# A helical minibinder on Polyketide-8 synthase acyl carrier protein 2

The surface covered by the binder was a largely helical face of Polyketide-8 synthase acyl carrier protein 2, from Actinomycetes. Leucine, valine, alanine and methionine side chains formed a nonpolar strip across it, bordered by charged residues, most of them acidic.

Target sequence: MPETTTTALDKEQLRELVADVLDLDVAEVTDDADFMEDLDVDSLMALEITVRLEKEYGVRLAEAELTSITSLQGTYELLTSKLGDTR

Starting sequence of the 70-residue minibinder: SPAARLREAYLGKIDVLFKMFGNDPIMARAKRKAKEFVRTVEFRSEEEFLDKLRAKTRELREKRRARRAQ

Predicted starting complex, target first:
């Protein structure tokens, strides 16, 4: 039937999720903006992003994988890899 | 218990996240406060935890916004 092969990770949907968690406009969450230095994210907000991503995308993010969650681009690459690995 | 396992996982994640976001003295204090929240917040599911976490982080952002506006 339908060929929803991968719901390939939509980067703009990810941007909206991150912006919602951080209570920022999506325009502020640029691809390379550093969450801590540019967007004033602290570790509790970063935990919120992480848990929200696990819930939204049905993935488990190991502690070693969290090192990629420093920007929207890093987060996108991590999740794209995780979802591709689960096939 | 399922909640206890989730709590332990969240605490481990905070340790890693703080190393990524800097370890100056101000961040170290924020780390301790964040871990205390995660250690003590009551929840029965990940959804409930996330709801309470959202409420907590909004509070912190509101306080920062108010300070910066003065």
């Amino acid at each position: 039937m339908p060929e929803t092969t991968t719901t390939a990770l939509d980067k703009e949907q990810l941007r909206e999720l991150v912006a919602d968690v951080l209570d920022l406009d999506v325009a502020e969450v640029t691809d390379d903006a550093d969450f801590m230095e540019d967007l004033d994210v602290d570790s509790l907000m970063a935990l919120e992003i992480t848990v929200r991503l696990e819930k939204e995308y049905g993935v488990r993010l190991a502690e070693a994988e969290l090192t990629s969650i420093t920007s929207l681009q890093g987060t996108y690459e991590l999740l794209t890899s995780k979802l591709g690995d689960t096939r | 218990s399922p909640a206890a396992r989730l709590r332990e996982a969240y605490l481990g994640k905070i340790d890693v996240l703080f190393k990524m976001f800097g370890n100056d003295p101000i961040m170290a204090r924020a780390k301790r406060k964040a871990k205390e929240f995660v250690r003590t917040v009551e929840f029965r599911s990940e959804e409930e935890f996330l709801d309470k976490l959202r409420a907590k982080t909004r509070e912190l952002r509101e306080k920062r916004r108010a300070r910066r506006a003065q």

Every structure and every effect on binding described here was predicted by computation, not measured.

At the start, the binder's first helix ran from target V51 and E54, past L47 and L66, to M36. Its third helix lay along target L44, E48 and V51 and ended near D23 and D40. Each trial made one or two substitutions in the best design so far, called the current lead, and was compared with it.

## The third helix and the surface around target E48 and V51

Trial 1, R54H/R64H, gave a poorer predicted binder. At binder position 54, histidine stayed against target E48 and hydrogen-bonded to it, while at 64 it only grazed target D40, where arginine had rested. Histidine is shorter and mostly uncharged, so it may have complemented this acidic border less well, although the two substitutions were not separated.

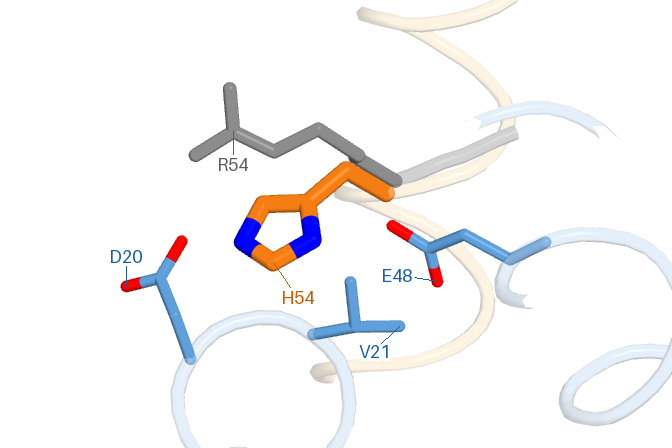
R54H near target D20, V21 and E48, with the old side chain in gray, the new one in orange and target residues in blue. Dashes in these pictures mark polar contacts in a single prediction; the discussion ignores those that don't recur across predictions.

In trial 2, R54A weakened the modelled interaction. Alanine scarcely reached target E48, and binder L50 lost its contact with target R52. A lone methyl group probably left bare a surface that the long arginine side chain had covered.

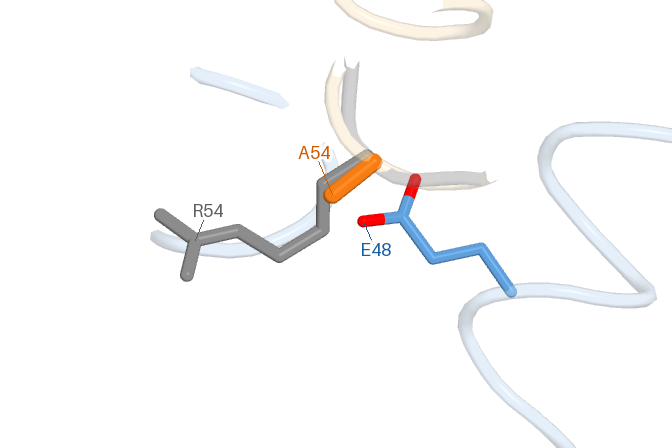
R54A beside target E48.

The predicted effect of E46A, in trial 3, was positive, and this variant became the current lead. The binder's glutamate had lain against target V51, close to the like charge of target E54. Alanine gave up most of the V51 contact but removed that pairing, which suggests that the repulsion had cost more than the packing was worth.

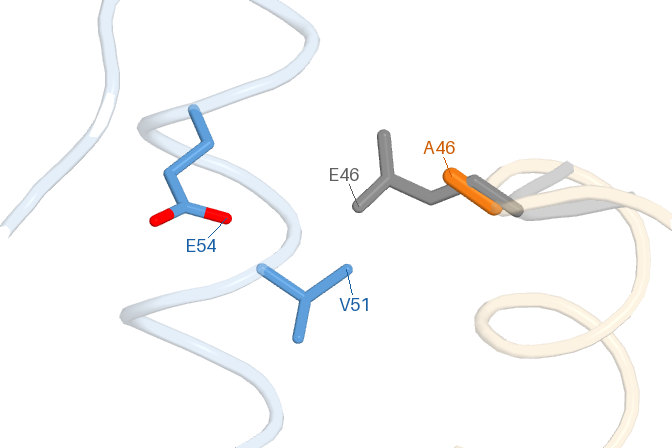
E46A with target V51 and E54.

Trial 4 combined A46E/R64V, and the modelled interaction became much weaker. The first substitution restored the glutamate just removed. The second took away an arginine that, in the current lead, hydrogen-bonded to the backbone of target L22 and L39 and touched L24 and D40. Valine, whose side chain cannot donate hydrogen bonds, kept only the D40 contact. Both changes may have contributed.

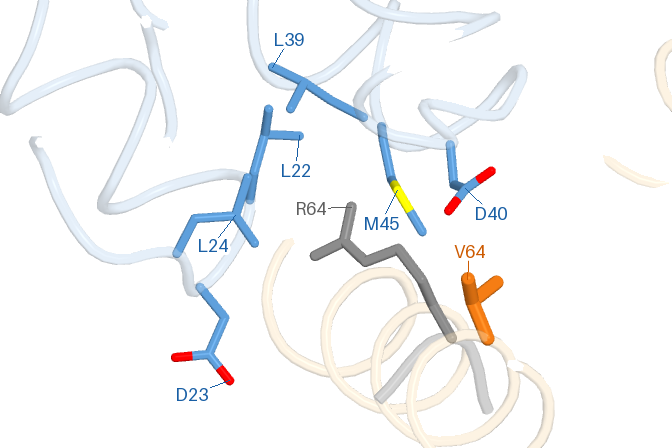
R64V among target L22, D23, L24, L39, D40 and M45.

With Y10W in trial 5, the design was a poorer predicted binder. Either ring rested on target V51, but binder K13 lost contact with target L47, and binder I14 with target S43 and L44. In this pose, the larger indole may have disturbed the seating of the first helix without finding new partners.

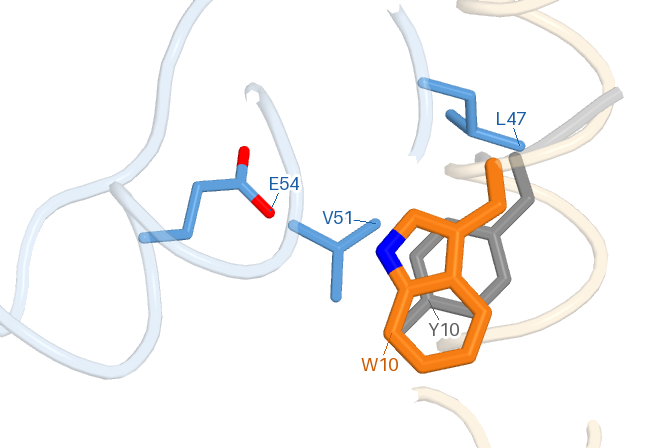
Y10W with target L47, V51 and E54.

In trial 6, R54L strengthened the modelled interaction and was carried forward with E46A. Arginine had formed a salt bridge with target E48 and hydrogen bonds to the backbone of target D20 and V21. Leucine instead nestled against target E48, R52 and K55, and the binder shifted, allowing its Y10 to hydrogen-bond to target E54. Long charged side chains have nonpolar stems, and leucine plausibly fitted these in a way that small alanine and polar histidine could not.

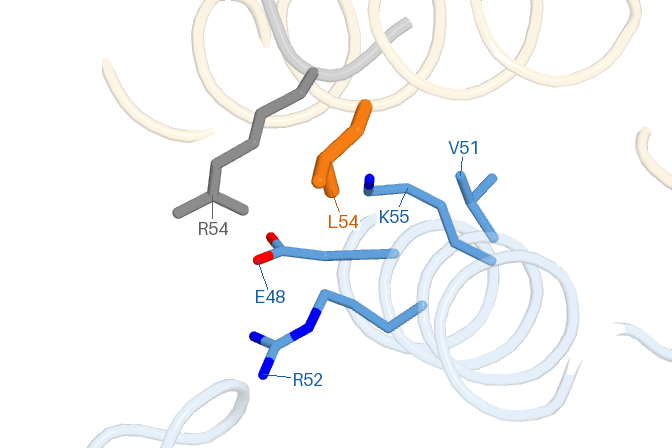
R54L with target E48, V51, R52 and K55, the old binder laid onto the new pose.

## The first helix and its loop, from target S43 to L66

Trial 7, F18N/R58P, had a strongly negative predicted effect. Binder F18 had covered target S43 and L44; asparagine hydrogen-bonded to S43 but no longer reached L44. Proline at binder position 58 gave up a salt bridge with target E48, and the pose moved. Lost nonpolar contact, lost charge pairing and proline's tendency to break helices were all possible causes.

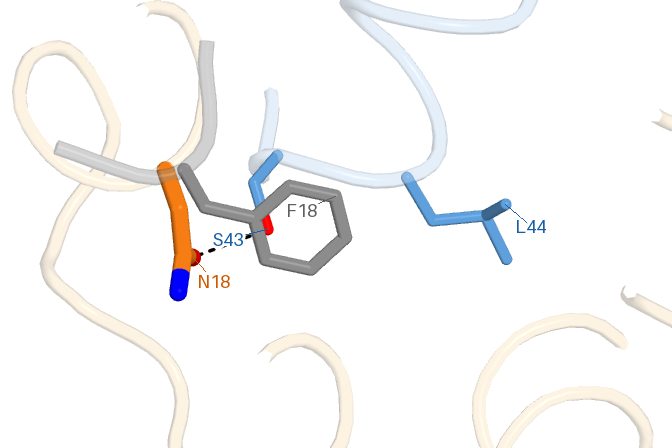
F18N beside target S43 and L44.

G22Y made a far poorer predicted binder in trial 8. The glycine, in the loop after the binder's first helix, had hydrogen-bonded through its backbone to target S43. Tyrosine lost that bond and found no lasting partner, while the binder shifted and its Y10 parted from target E54. The loop apparently could not accommodate the ring and still hold S43.

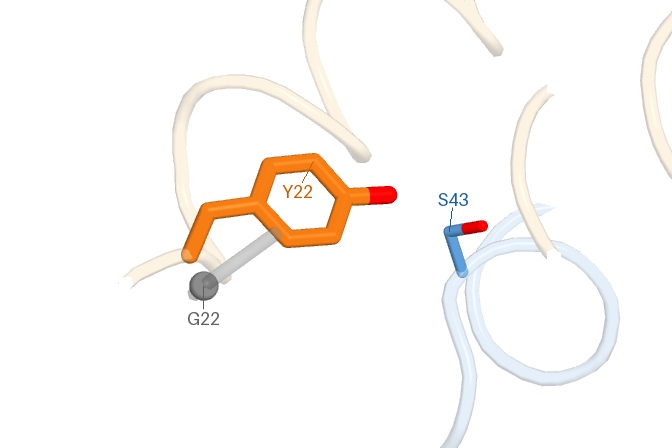
G22Y near target S43, with the old binder superimposed on the new pose.

In trial 9, K13L/V16A greatly weakened the modelled interaction. Binder K13 had made a salt bridge with target E54, a hydrogen bond to the backbone of target L61 and a contact with L66. Binder V16 had lain against target E63 and L66. The variant could not be placed reliably, so its contacts were unknown. Leucine cannot make lysine's polar bonds and alanine offers less surface than valine, but neither loss was tested alone.

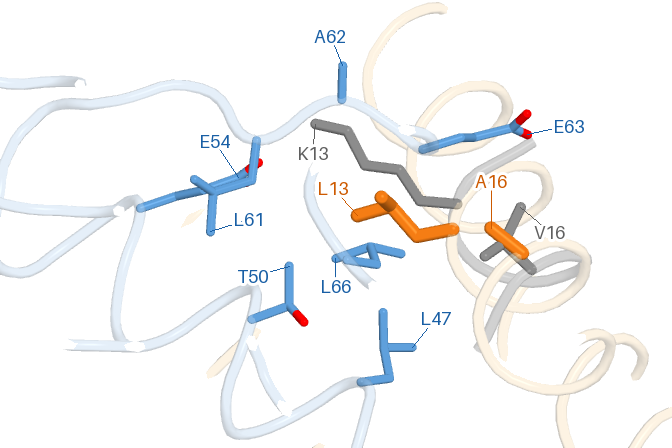
K13L/V16A with target L47, T50, E54, L61, A62, E63 and L66.

The predicted effect of G22Q, in trial 10, was strongly negative. As with tyrosine, the backbone bond to target S43 disappeared, the new side chain made no stable contact and the pose changed. A long, flexible polar residue thus fared much like an aromatic one, pointing to the placement of the loop backbone as the likely issue.

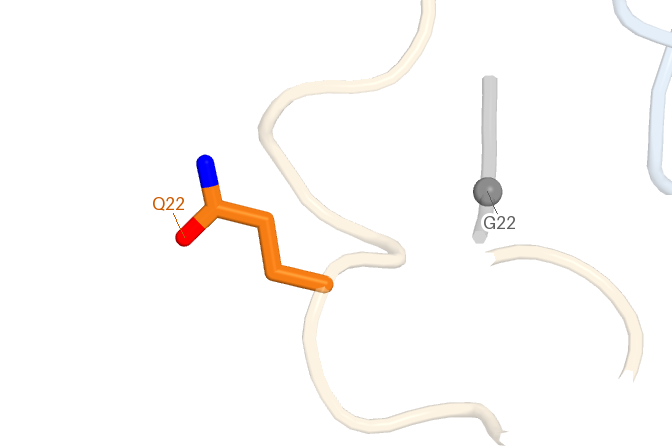
G22Q, with the old binder laid onto the new pose.

Trial 11 introduced M20K and produced a much poorer predicted binder. The methionine, late in the first helix, had rested against target L66 and T67. Lysine left that patch and paired with target D34 in an altered pose. The new salt bridge seemed a poor exchange for nonpolar packing, even on an acidic protein.

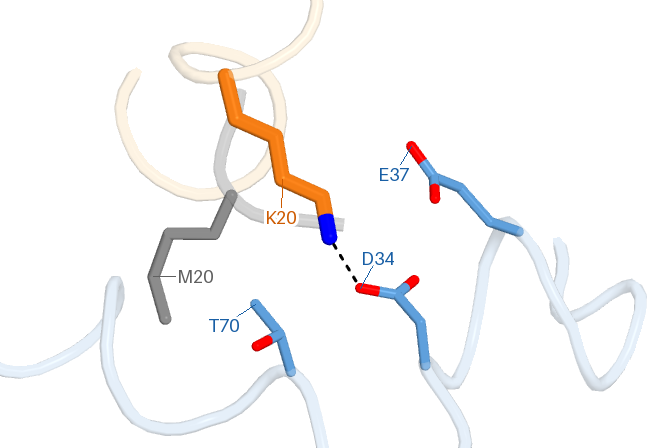
M20K with target D34, E37 and T70, the old binder overlaid on the new pose.

With F21I in trial 12, the modelled interaction became far weaker. The binder's phenylalanine had spanned target M36, V41, D42, S43 and A46, whereas isoleucine touched only M36 as the binder moved. Both residues are hydrophobic, so this site probably depended on the reach and flat shape of the ring.

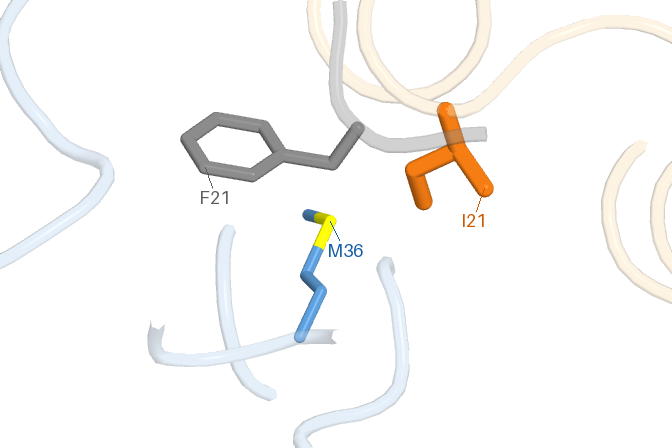
F21I beside target M36, with the old binder laid onto the new pose.

N23L, in trial 13, had a large negative predicted effect. The asparagine in the binder's loop had no persistent target partner, and leucine gained one in M36. However, the pose shifted and binder Y10 lost its contacts with target L47 and E54. Asparagine may have supported the loop's shape, or leucine may have drawn the binder into a less favorable position.

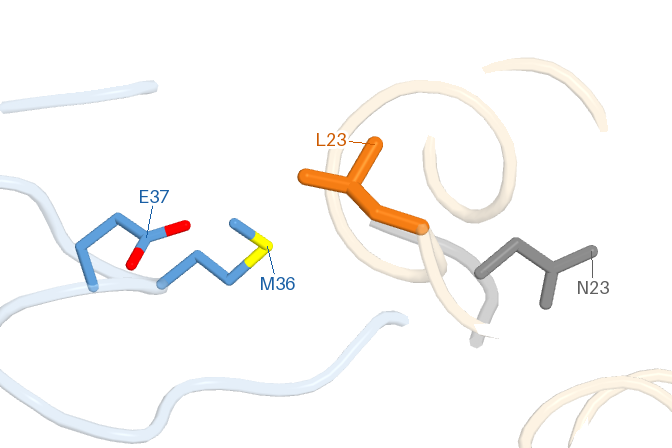
N23L near target M36 and E37, with the old binder superimposed on the new pose.

Trial 14, F18T, gave a far poorer predicted binder. Threonine still met target S43 but not L44, and in the changed pose binder K13 lost its hydrogen bond to target L61. This substitution isolated binder position 18, as trial 7 had not, and suggested that a small polar side chain could not replace the ring over target L44.

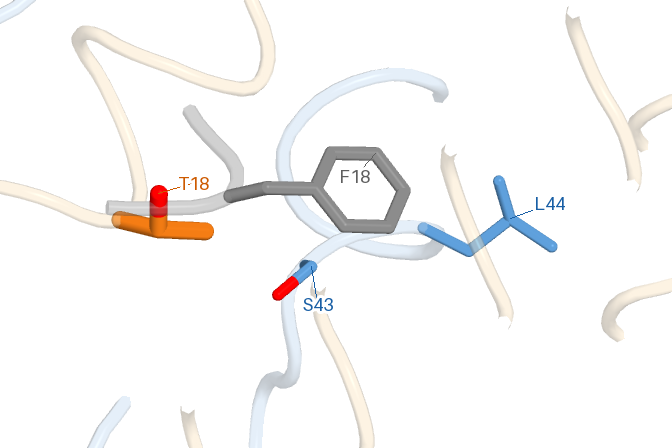
F18T beside target S43 and L44.

## The flanks of the interface, near target T50, E63 and L44

In trial 15, Y10W/R64V made the modelled interaction stronger, and both substitutions joined the current lead. Tryptophan gave up tyrosine's hydrogen bond to target E54 but stayed against L47, V51 and E54 and added T50. Binder V64 settled on target L44, which arginine had only brushed. Each substitution had appeared in a poorer variant before R54L shifted the pose, so their new surroundings may have mattered. Neither could be credited alone.

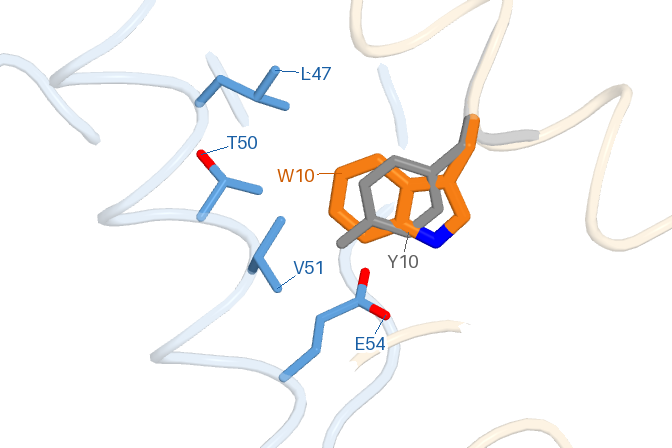
Y10W with target L47, T50, V51 and E54.

Trial 16, V16L/G22T, left the modelled interaction about the same and was not kept. Leucine at binder position 16 retained target E63 but lost L66. Threonine at 22 preserved the backbone hydrogen bond to target S43, unlike tyrosine or glutamine in the earlier lead. That bond therefore seemed more important than glycine itself.

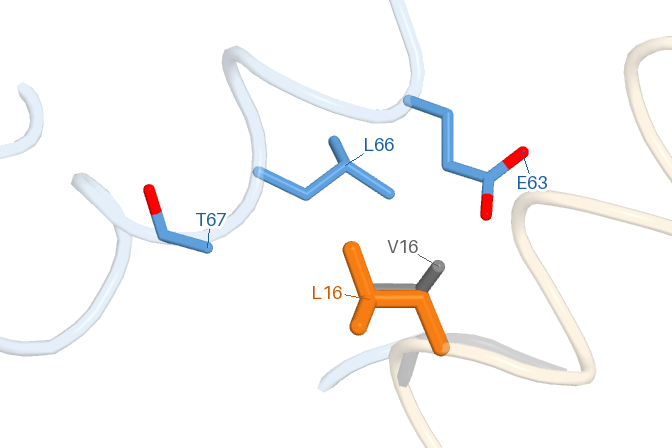
V16L with target E63, L66 and T67.

The predicted effect of G12L/R61G, in trial 17, was roughly neutral, and the current lead stood. Leucine in the first helix made fuller contact with target E63. Glycine in the third gave up arginine's salt bridge with target E48, its hydrogen bond to the V21 backbone and most of its contact with L44 and M45. A gain may have offset a loss, or neither mattered much.

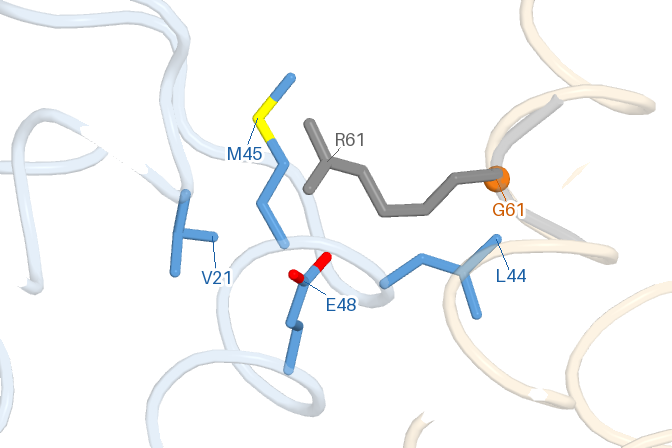
R61G with target V21, L44, M45 and E48.

R61Y, in trial 18, gave a comparable predicted binder and was not carried forward. Tyrosine stayed against target L44 and M45 without arginine's polar bonds to target V21 and E48. Those bonds appeared to add little, perhaps because water competed for them.

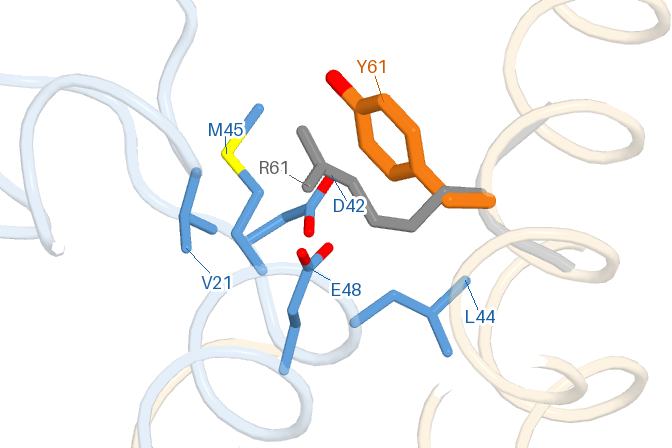
R61Y among target V21, D42, L44, M45 and E48.

In trial 19, W10V left the modelled interaction essentially unchanged, and the current lead was retained. Valine made no consistent contact where tryptophan had covered target L47, T50, V51 and E54, although binder K13 gained a contact with target E63. The contacts did not explain this tolerance, which cautioned against attributing the gain in trial 15 to the indole.

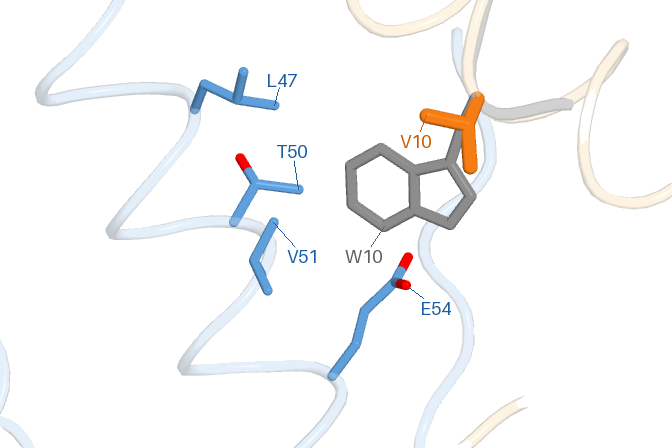
W10V with target L47, T50, V51 and E54.

## The interface as a whole

The best design was that of trial 15. It carried Y10W/E46A/R54L/R64V and was a far better predicted binder than the start, with a confidently modelled interface.

Final sequence: SPAARLREAWLGKIDVLFKMFGNDPIMARAKRKAKEFVRTVEFRSAEEFLDKLLAKTRELREKVRARRAQ

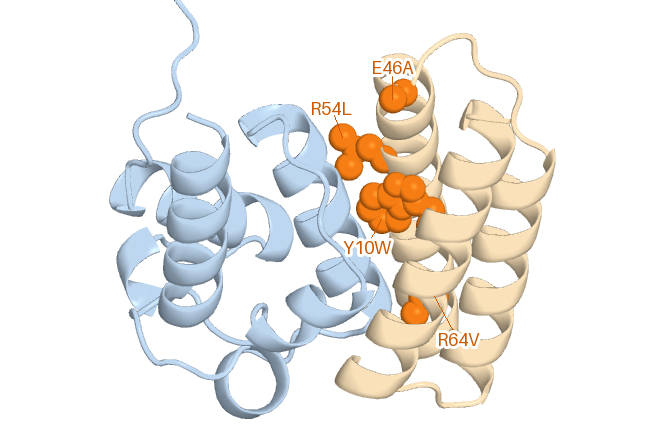
The final complex, with the target in pale blue, the binder in pale orange and the side chains that differ from the start as orange spheres.

The predictions favored an interface carried by the binder's first helix and the following loop: phenylalanine at 18 over target S43 and L44, phenylalanine at 21 between target M36 and A46, and methionine at 20 against target L66 and T67. They also favored a residue at binder position 22 that kept its backbone bonded to target S43, and asparagine at 23. Binder K13 and V16, facing target E54 and L66, were supported only as a pair.

On the third helix, the predictions preferred leucine at 54, against the stems of the target's charged residues, and alanine over glutamate at 46, near target E54. Binder positions 10 and 61 tolerated quite different side chains in the final pose, and valine at 64 was favored only there, alongside Y10W. The changes to avoid were an acid beside target E54, smaller replacements for the binder's F18 or F21, lysine at 20, alanine at 54, and loop substitutions that displaced the binder, even when they added a contact.